# A nanobody against a Flavobacterium DUF2442 protein

The target is a DUF2442 domain-containing protein from an unclassified Flavobacterium.

Target sequence: MLLKVNKILGISAFAVLCEMNNGAKRKIEILPLLTNHKHLKGIEKLKIKSVFNQVSIGLMGELYWKNIIISKSAEILDYDISPEFIYYNGVPID

Starting nanobody, numbered sequentially along the chain: QVQLVESGGRLVQTGGSLRLSCAASGDISNILLLGWFRQAPGKEREFVAAIDVDDGDTYYADSVAGRFTISRDNAKNTVALQMNSLKPEDTAIYYCAAIVDLPGDRLTMYWGQGTQVTVSS

This is the structural model for those sequences.
Amino acid sequence: MLLKVNKILGISAFAVLCEMNNGAKRKIEILPLLTNHKHLKGIEKLKIKSVFNQVSIGLMGELYWKNIIISKSAEILDYDISPEFIYYNGVPID
Amino acid sequence: QVQLVESGGRLVQTGGSLRLSCAASGDISNILLLGWFRQAPGKEREFVAAIDVDDGDTYYADSVAGRFTISRDNAKNTVALQMNSLKPEDTAIYYCAAIVDLPGDRLTMYWGQGTQVTVSS
């Protein structure tokens, strides 16, 4: 089964609560991930609550934040997180 | 809201030089990056050069590296593009662009209306 985020159940203190298409529920903490991506220009925008709260589900079932990253050719890009990462690294919630 | 006004586009001969200027106004305190794009007839708009407002790092497309220089006057929020060794393939409308980080919002991009550069053989 190809994993997808089915819906966002809520947002809490820079974590996203997700229901996966296999019925699993996960809380994924985002701020620790940003230390692995601090080389991405613009990533600090995710530390702003009003920006963080704009998280969405993409066409491939990923979580994404629109218009966060600046490329080296001055393009504005999205930041996204795969459904697989959410499922295996998120904290199960009941 | 950011407004960008370009100036300096004109007709020049191959091998010539030209300096473009762009003045930013409005909500300019949150500009992260200023730069230039261009669009030749029948082609998609392409990146030319950019400067990071914070650290001053510059970025260039391969097609202009070594011939074009971007610079910024922090006091006036202006950016300039010095274009040397101009070729007919540099003919395009040149657009000033700004990437803006408004507090509590996502990144957005603002564009000028463009200035025409024509390089004749």

All structures and binding changes here are computed predictions, not measurements.

## Trial 1: Tyr59Arg and Asp105Thr

In simulations of the complex, this variant is predicted to bind less favorably than the baseline, here the starting nanobody. Tyr59 in CDR2 grazes target Lys41 and Lys72, while Asp105 in CDR3 forms a backbone hydrogen bond with target Lys45. The variant has no reliable binding pose. Adding a positive charge and removing a negative one may both be unwelcome near these lysines.

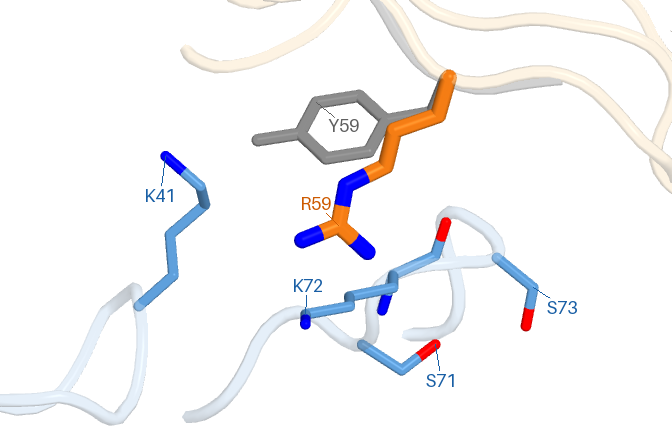
Tyr59Arg overlaid on the baseline pose near target Lys41, Ser71, Lys72 and Ser73, with the old side chain gray, the new one orange and target residues blue. In every panel, a dashed line is a polar contact in that particular model; some don't hold up in repeat predictions, and the text doesn't count them.

## Trial 2: Gly104Asp and Leu107Phe

This form is predicted to perform better than the baseline. In CDR3, Leu107 lies against target Lys45, Asn67, Ile68, Ile70 and Ile76. Phenylalanine keeps the main-chain hydrogen bond with Asn67 and extends the packing to target Gly42 and Ile69, plausibly covering this isoleucine-rich patch more fully. Asp104 loses glycine's backbone bond to target Ser50 and only brushes Val51. Both substitutions are carried forward.

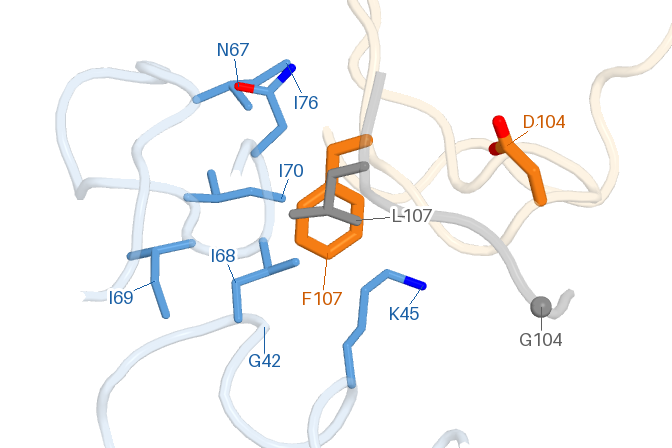
Leu107Phe and Gly104Asp, with target Gly42, Lys45, Asn67, Ile68, Ile69, Ile70 and Ile76.

## Trial 3: Asp105Ala and Arg106Ile

With these substitutions, the binder is expected to bind less tightly. In the baseline, Asp105 meets target Lys45 and Ile48, and Arg106 hydrogen-bonds to target Gln54. Neither replacement has a side chain capable of hydrogen bonding. The variant's pose is uncertain, so the cost cannot be assigned to either position.

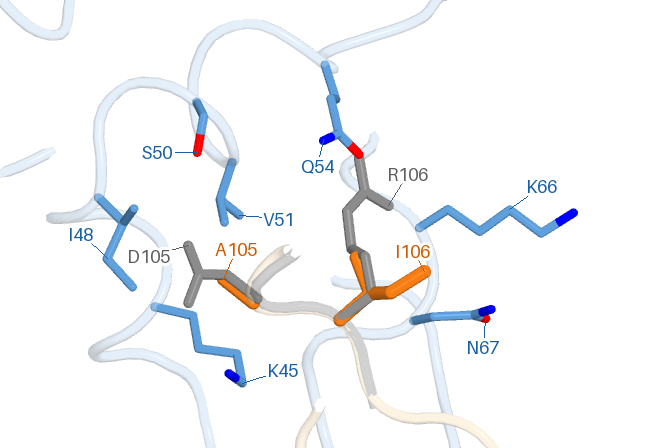
Asp105Ala and Arg106Ile near target Lys45, Ile48, Gln54, Lys66 and Asn67.

## Trial 4: Asn30Arg, Asp55Asn and Thr108Lys

These substitutions are predicted to make the binder far inferior to the baseline. Asn30 in CDR1 and Asp55 in CDR2 have no lasting target contact, and Thr108 in CDR3 only skims target Ile76. Contacts therefore do not explain the result, and no dependable pose emerges. All three changes make the binder more positive, which may suit this lysine-rich surface poorly.

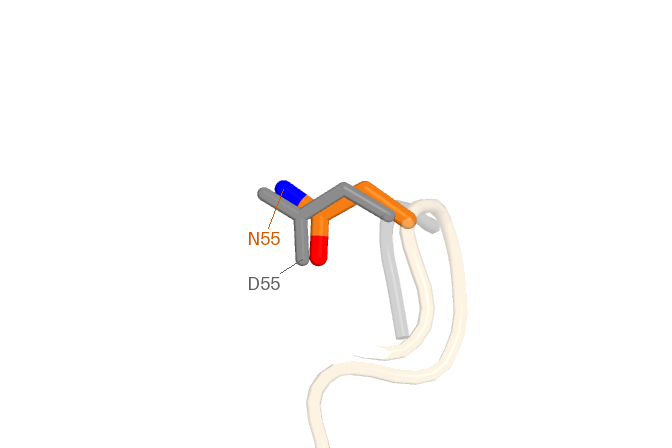
Asp55Asn overlaid on the baseline pose, with no target residue close enough to draw.

## Trial 5: Leu33Tyr, Arg106Ala and Met109Val

The simulated variant is expected to bind far less favorably than the baseline. Leu33 in CDR1 and Met109 in CDR3 both rest on target Ala74, and Arg106 bonds to target Gln54. A bulkier residue at 33 and a shorter, branched one at 109 could spoil the fit around Ala74, but the variant cannot be placed well enough to tell.

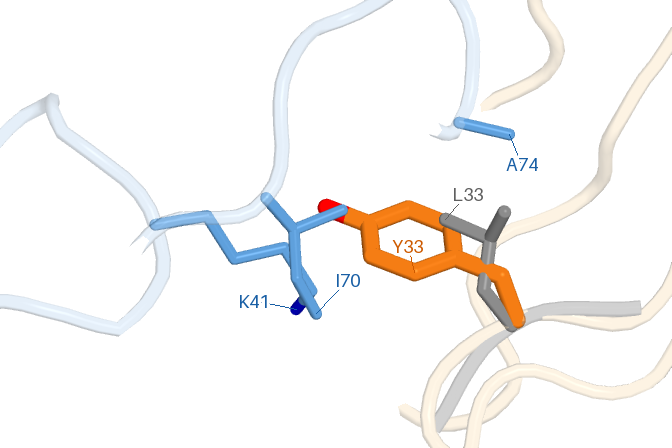
Leu33Tyr overlaid on the baseline pose near target Lys41, Ile70 and Ala74.

## Trial 6: Asp105Phe and Phe107Leu

This form is predicted to perform far worse than the baseline, with no settled pose. It gives up the ring that spans the target isoleucines and puts a bulky, uncharged residue beside target Lys45. The starting design holds a pose with Leu107, so suspicion falls on Phe105 or on the combination.

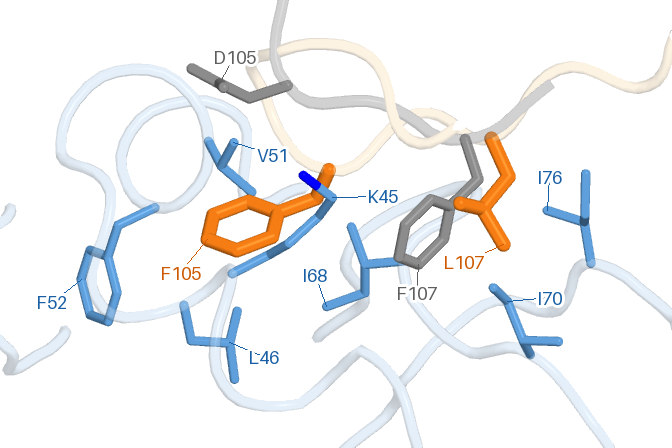
Phe107Leu and Asp105Phe overlaid on the baseline pose near target Lys45, Val51, Ile68, Ile70 and Ile76.

## Trial 7: Arg106Gly and Phe107Tyr

With this pair, the modelled binder appears to bind far more tightly. Gly106 gives up arginine's bond to target Gln54 and sits lightly against target Lys45 and Lys66 through Ile68. Tyr107 retains the main-chain bond and most of phenylalanine's packing. Elsewhere in the loop, Leu102 gains a backbone bond to target Lys45, and Asp104 bonds to target Ser50. Glycine may let CDR3 settle better while removing a positive charge near lysines, although its effect is not isolated. Both substitutions enter the baseline.

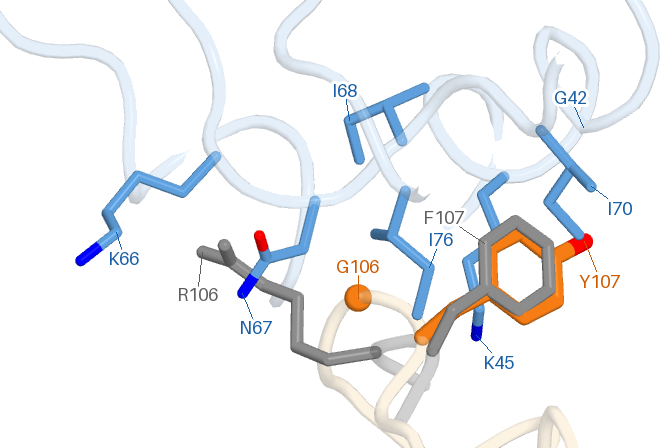
Phe107Tyr and Arg106Gly, with target Gly42, Lys45, Lys66, Asn67, Ile68, Ile70 and Ile76.

## Trial 8: Asp101Tyr and Asp104Tyr

In terms of predicted binding, this pair leaves the binder far inferior to the baseline. In CDR3, Asp101 forms a salt bridge with target Lys45, and Asp104 bonds to target Ser50 and Gln54. Two large rings may be more than this stretch of loop can accommodate, though the variant yields no trustworthy pose to confirm it.

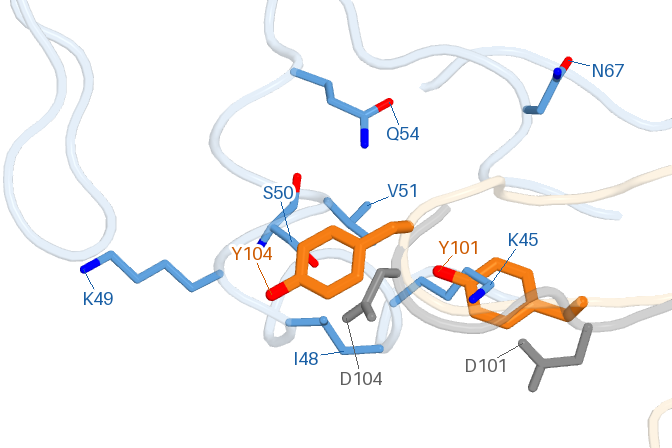
Asp104Tyr and Asp101Tyr overlaid on the baseline pose near target Lys45, Ile48, Ser50, Val51 and Gln54.

## Trial 9: Leu32Met and Tyr107Phe

In simulations, this variant is predicted to bind more favorably than the baseline. Leu32 in CDR1 presses against target Lys41 and Ile70, whereas methionine only grazes them. Phe107 makes the same contacts as tyrosine, suggesting that the hydroxyl is dispensable on this nonpolar patch. The contacts do not account for the gain. Both substitutions are retained.

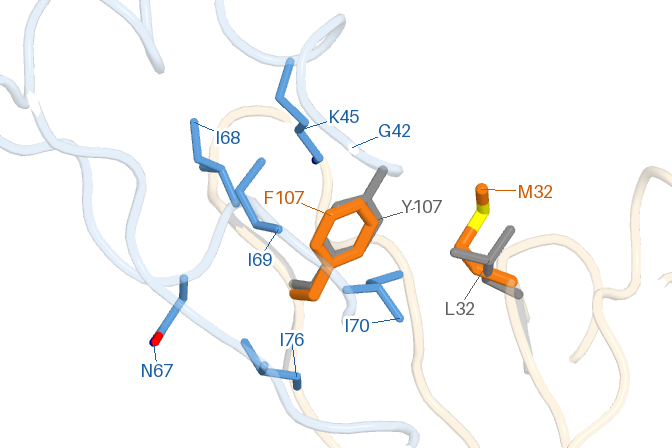
Tyr107Phe and Leu32Met, with target Gly42, Lys45, Asn67, Ile68, Ile70 and Ile76.

## Trial 10: Leu102Tyr and Phe107Gly

This form is expected to perform far worse than the baseline, and its placement is unresolved. Leu102 bonds to target Lys45 through the backbone, which tyrosine could in principle also do. Glycine at 107, however, removes the side chain covering target Ile68, Ile70 and Ile76, making it the likelier cause.

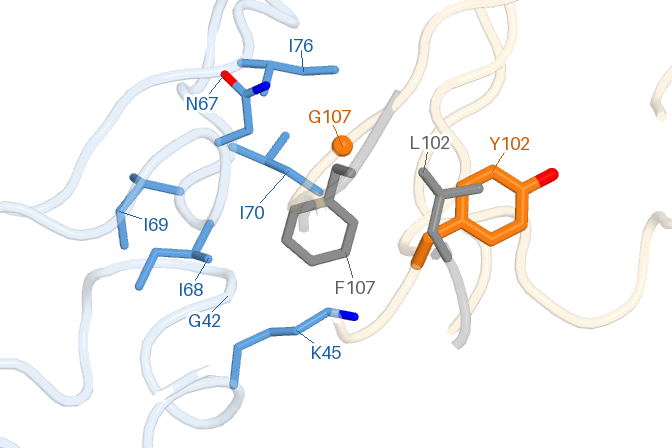
Phe107Gly and Leu102Tyr overlaid on the baseline pose near target Gly42, Lys45, Ile68, Ile70 and Ile76.

## Trial 11: Ile99Asn, Asp105Glu and Gly106Phe

With these substitutions, the binder is predicted to bind far less tightly. Ile99 in CDR3 nestles against target Ile70, Ala74 and Ile76, where a polar amide is a poor match. Glu105 keeps the charge but lengthens the side chain, and Phe106 adds bulk where glycine lies close to the target. Any of these could contribute, and no reliable pose distinguishes them.

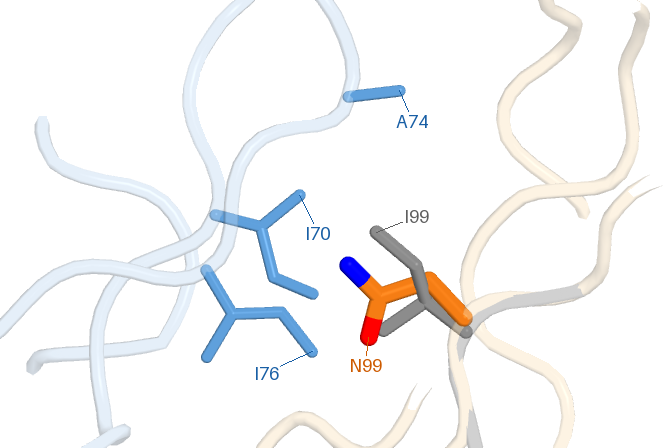
Ile99Asn overlaid on the baseline pose near target Ile70, Ala74 and Ile76.

## Trial 12: Tyr59Trp and Met109Trp

The two tryptophans make the binder far inferior to the baseline in predicted binding. Position 59 shifts its packing from target Lys72 to Lys41. Trp109 leans on target Ala74 and Ile76, which methionine only brushes, and binder Met32 closes on target Ile70. The contacts leave the loss unexplained, a reminder that more contact need not mean a better fit.

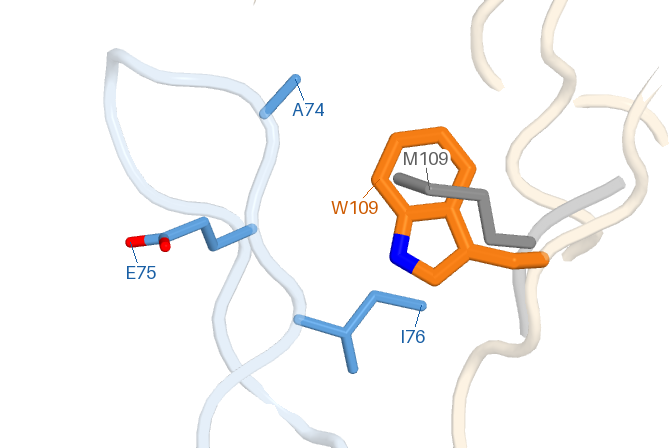
Met109Trp beside target Ala74, Glu75 and Ile76.

## Trial 13: Tyr59Arg and Asp105Tyr

In simulations, this variant is predicted to bind far less favorably than the baseline and finds no clear pose. Arginine replaces a ring resting on target Lys72, and tyrosine replaces the aspartate beside target Lys45. As in trial 1, the charge shift may be unfavorable, but the two positions again change together.

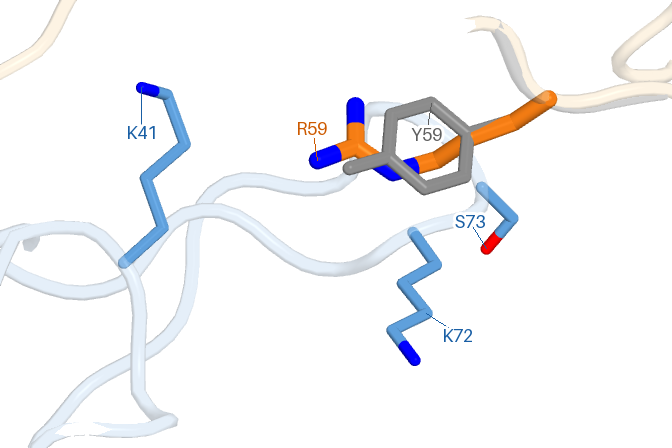
Tyr59Arg overlaid on the baseline pose near target Lys41, Lys72 and Ser73.

## Trial 14: Tyr59Asn and Asp101Thr

This form is predicted to perform on a par with the baseline, which stays unchanged. Asn59 still lies against target Lys72, and Thr101 replaces the salt bridge to target Lys45 with a hydrogen bond. Neither the ring at 59 nor the charge at 101 seems essential.

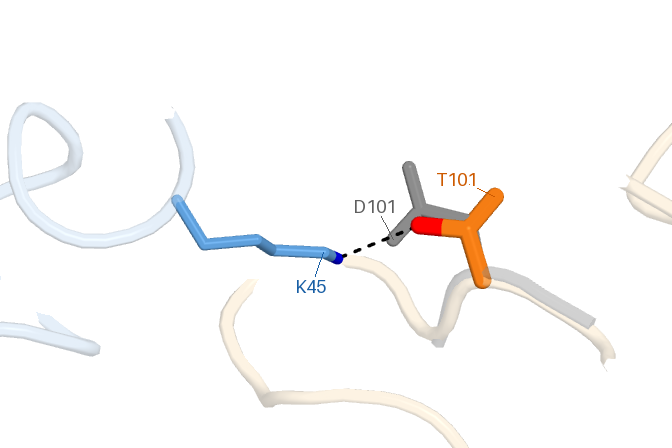
Asp101Thr beside target Lys45.

## Trial 15: Leu33Ile, Tyr59Asp and Met109Asp

With these substitutions, the modelled binder appears to bind about as tightly, and the baseline is kept. Ile33 and Asp109 turn glancing contacts into packing against target Ile70 and Ile76, respectively, while Asp59 stays against target Lys72. These positions seem to tolerate some variety, including negative charge at 59 and 109.

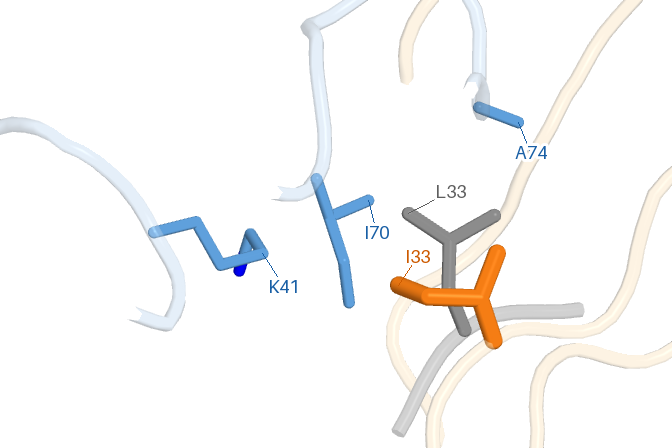
Leu33Ile near target Lys41, Ile70 and Ala74.

## Trial 16: Asp101Trp, Gly106Asn and Phe107Gln

This combination is expected to make the binder far inferior to the baseline. Tryptophan replaces the salt-bridge partner of target Lys45, asparagine adds a side chain at 106, and glutamine puts a polar group over the target isoleucines. Losing the nonpolar cover at 107 is a plausible cause, but the pose is too uncertain to show it.

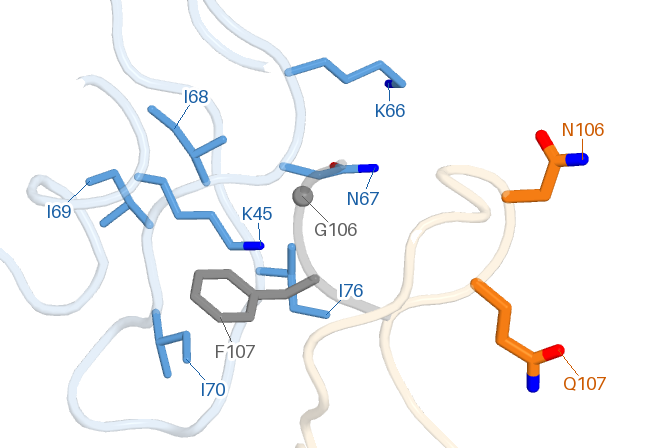
Phe107Gln and Gly106Asn overlaid on the baseline pose near target Lys45, Lys66, Asn67, Ile68, Ile70 and Ile76.

## Trial 17: Met32Ala, Asp101Phe and Asp104Asn

The simulated variant is expected to bind more favorably than the baseline. Phe101 exchanges the salt bridge for packing against target Lys45, Ile48, Val51 and Ile68. Asn104 loses aspartate's hydrogen bonds, and Ala32, like methionine, only grazes target Lys41 and Ile70. Binder Leu102 and Asp105 lose their backbone bonds to target Lys45, but Pro103 gains one to target Gln54, and Asp54 in CDR2 gains a salt bridge with target Lys41.

The new nonpolar contact may outweigh the lost polar ones, though no substitution can take sole credit. The earlier losses with Tyr101 and Trp101 may reflect their polar groups, their size or the accompanying changes. All three substitutions are carried forward.

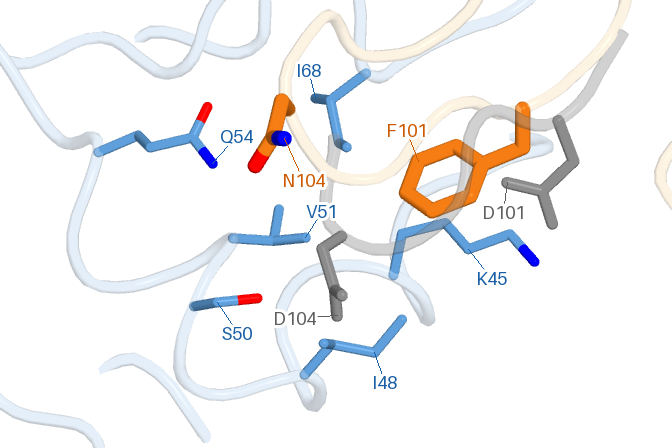
Asp101Phe and Asp104Asn, with target Lys45, Ile48, Ser50, Val51, Gln54 and Ile68.

## Trial 18: Ala32Leu and Leu34Asp

This form is predicted to perform worse than the baseline. Leu32 only brushes target Lys45, and position 34 in CDR1 makes no steady target contact before or after. Binder Asp52 loses its packing against target Lys41, and Asp54 loses its salt bridge there. Position 34 usually faces a nanobody's core, so a charge there may disturb the neighboring loops.

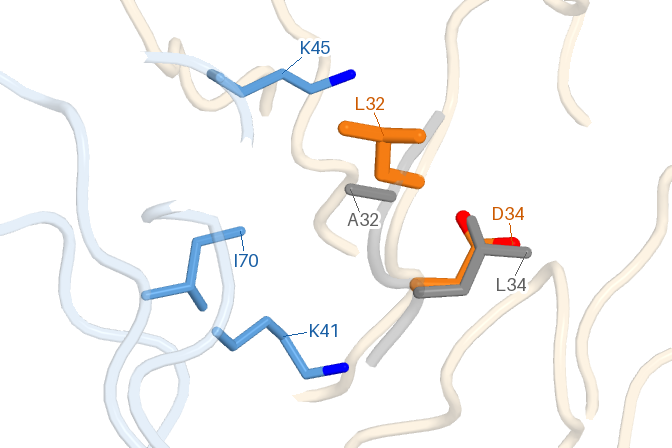
Ala32Leu and Leu34Asp near target Lys41, Lys45 and Ile70.

## What the target asks of a binder

The best design comes from trial 17 and is predicted to bind far better than the start, with a confidently modelled interface. It differs from the start by Leu32Ala, Asp101Phe, Gly104Asn, Arg106Gly and Leu107Phe.

Final sequence: QVQLVESGGRLVQTGGSLRLSCAASGDISNIALLGWFRQAPGKEREFVAAIDVDDGDTYYADSVAGRFTISRDNAKNTVALQMNSLKPEDTAIYYCAAIVFLPNDGFTMYWGQGTQVTVSS

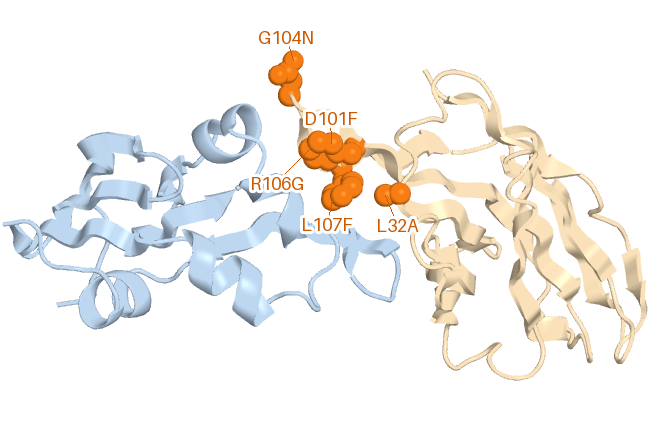
The final complex, with the target pale blue, the binder pale orange and side chains that differ from the start as orange spheres.

The predictions favor a nonpolar CDR3 face. Phe107 covers target Ile68, Ile70 and Ile76, Ile99 meets target Ile70, Ala74 and Ile76, and Phe101 reaches target Ile48 and Val51. Framework Phe37 and Phe47 complete the packing around target Ala74.

Around this core, they favor backbone hydrogen bonds from binder positions 105 and 107 to target Asn67, and from 103 to target Gln54. Glycine suits position 106, and the acidic Asp52 and Asp54 pair with target Lys41. Asp105 is worth keeping, since every variant replacing it is predicted to fare worse, although none changes it alone.

The predictions disfavor added positive charge, polar residues at 99 or 107, glycine at 107, a charge at 34 and tryptophans at 59 and 109 together. Because every trial combines substitutions, these preferences are inferences from the overall pattern.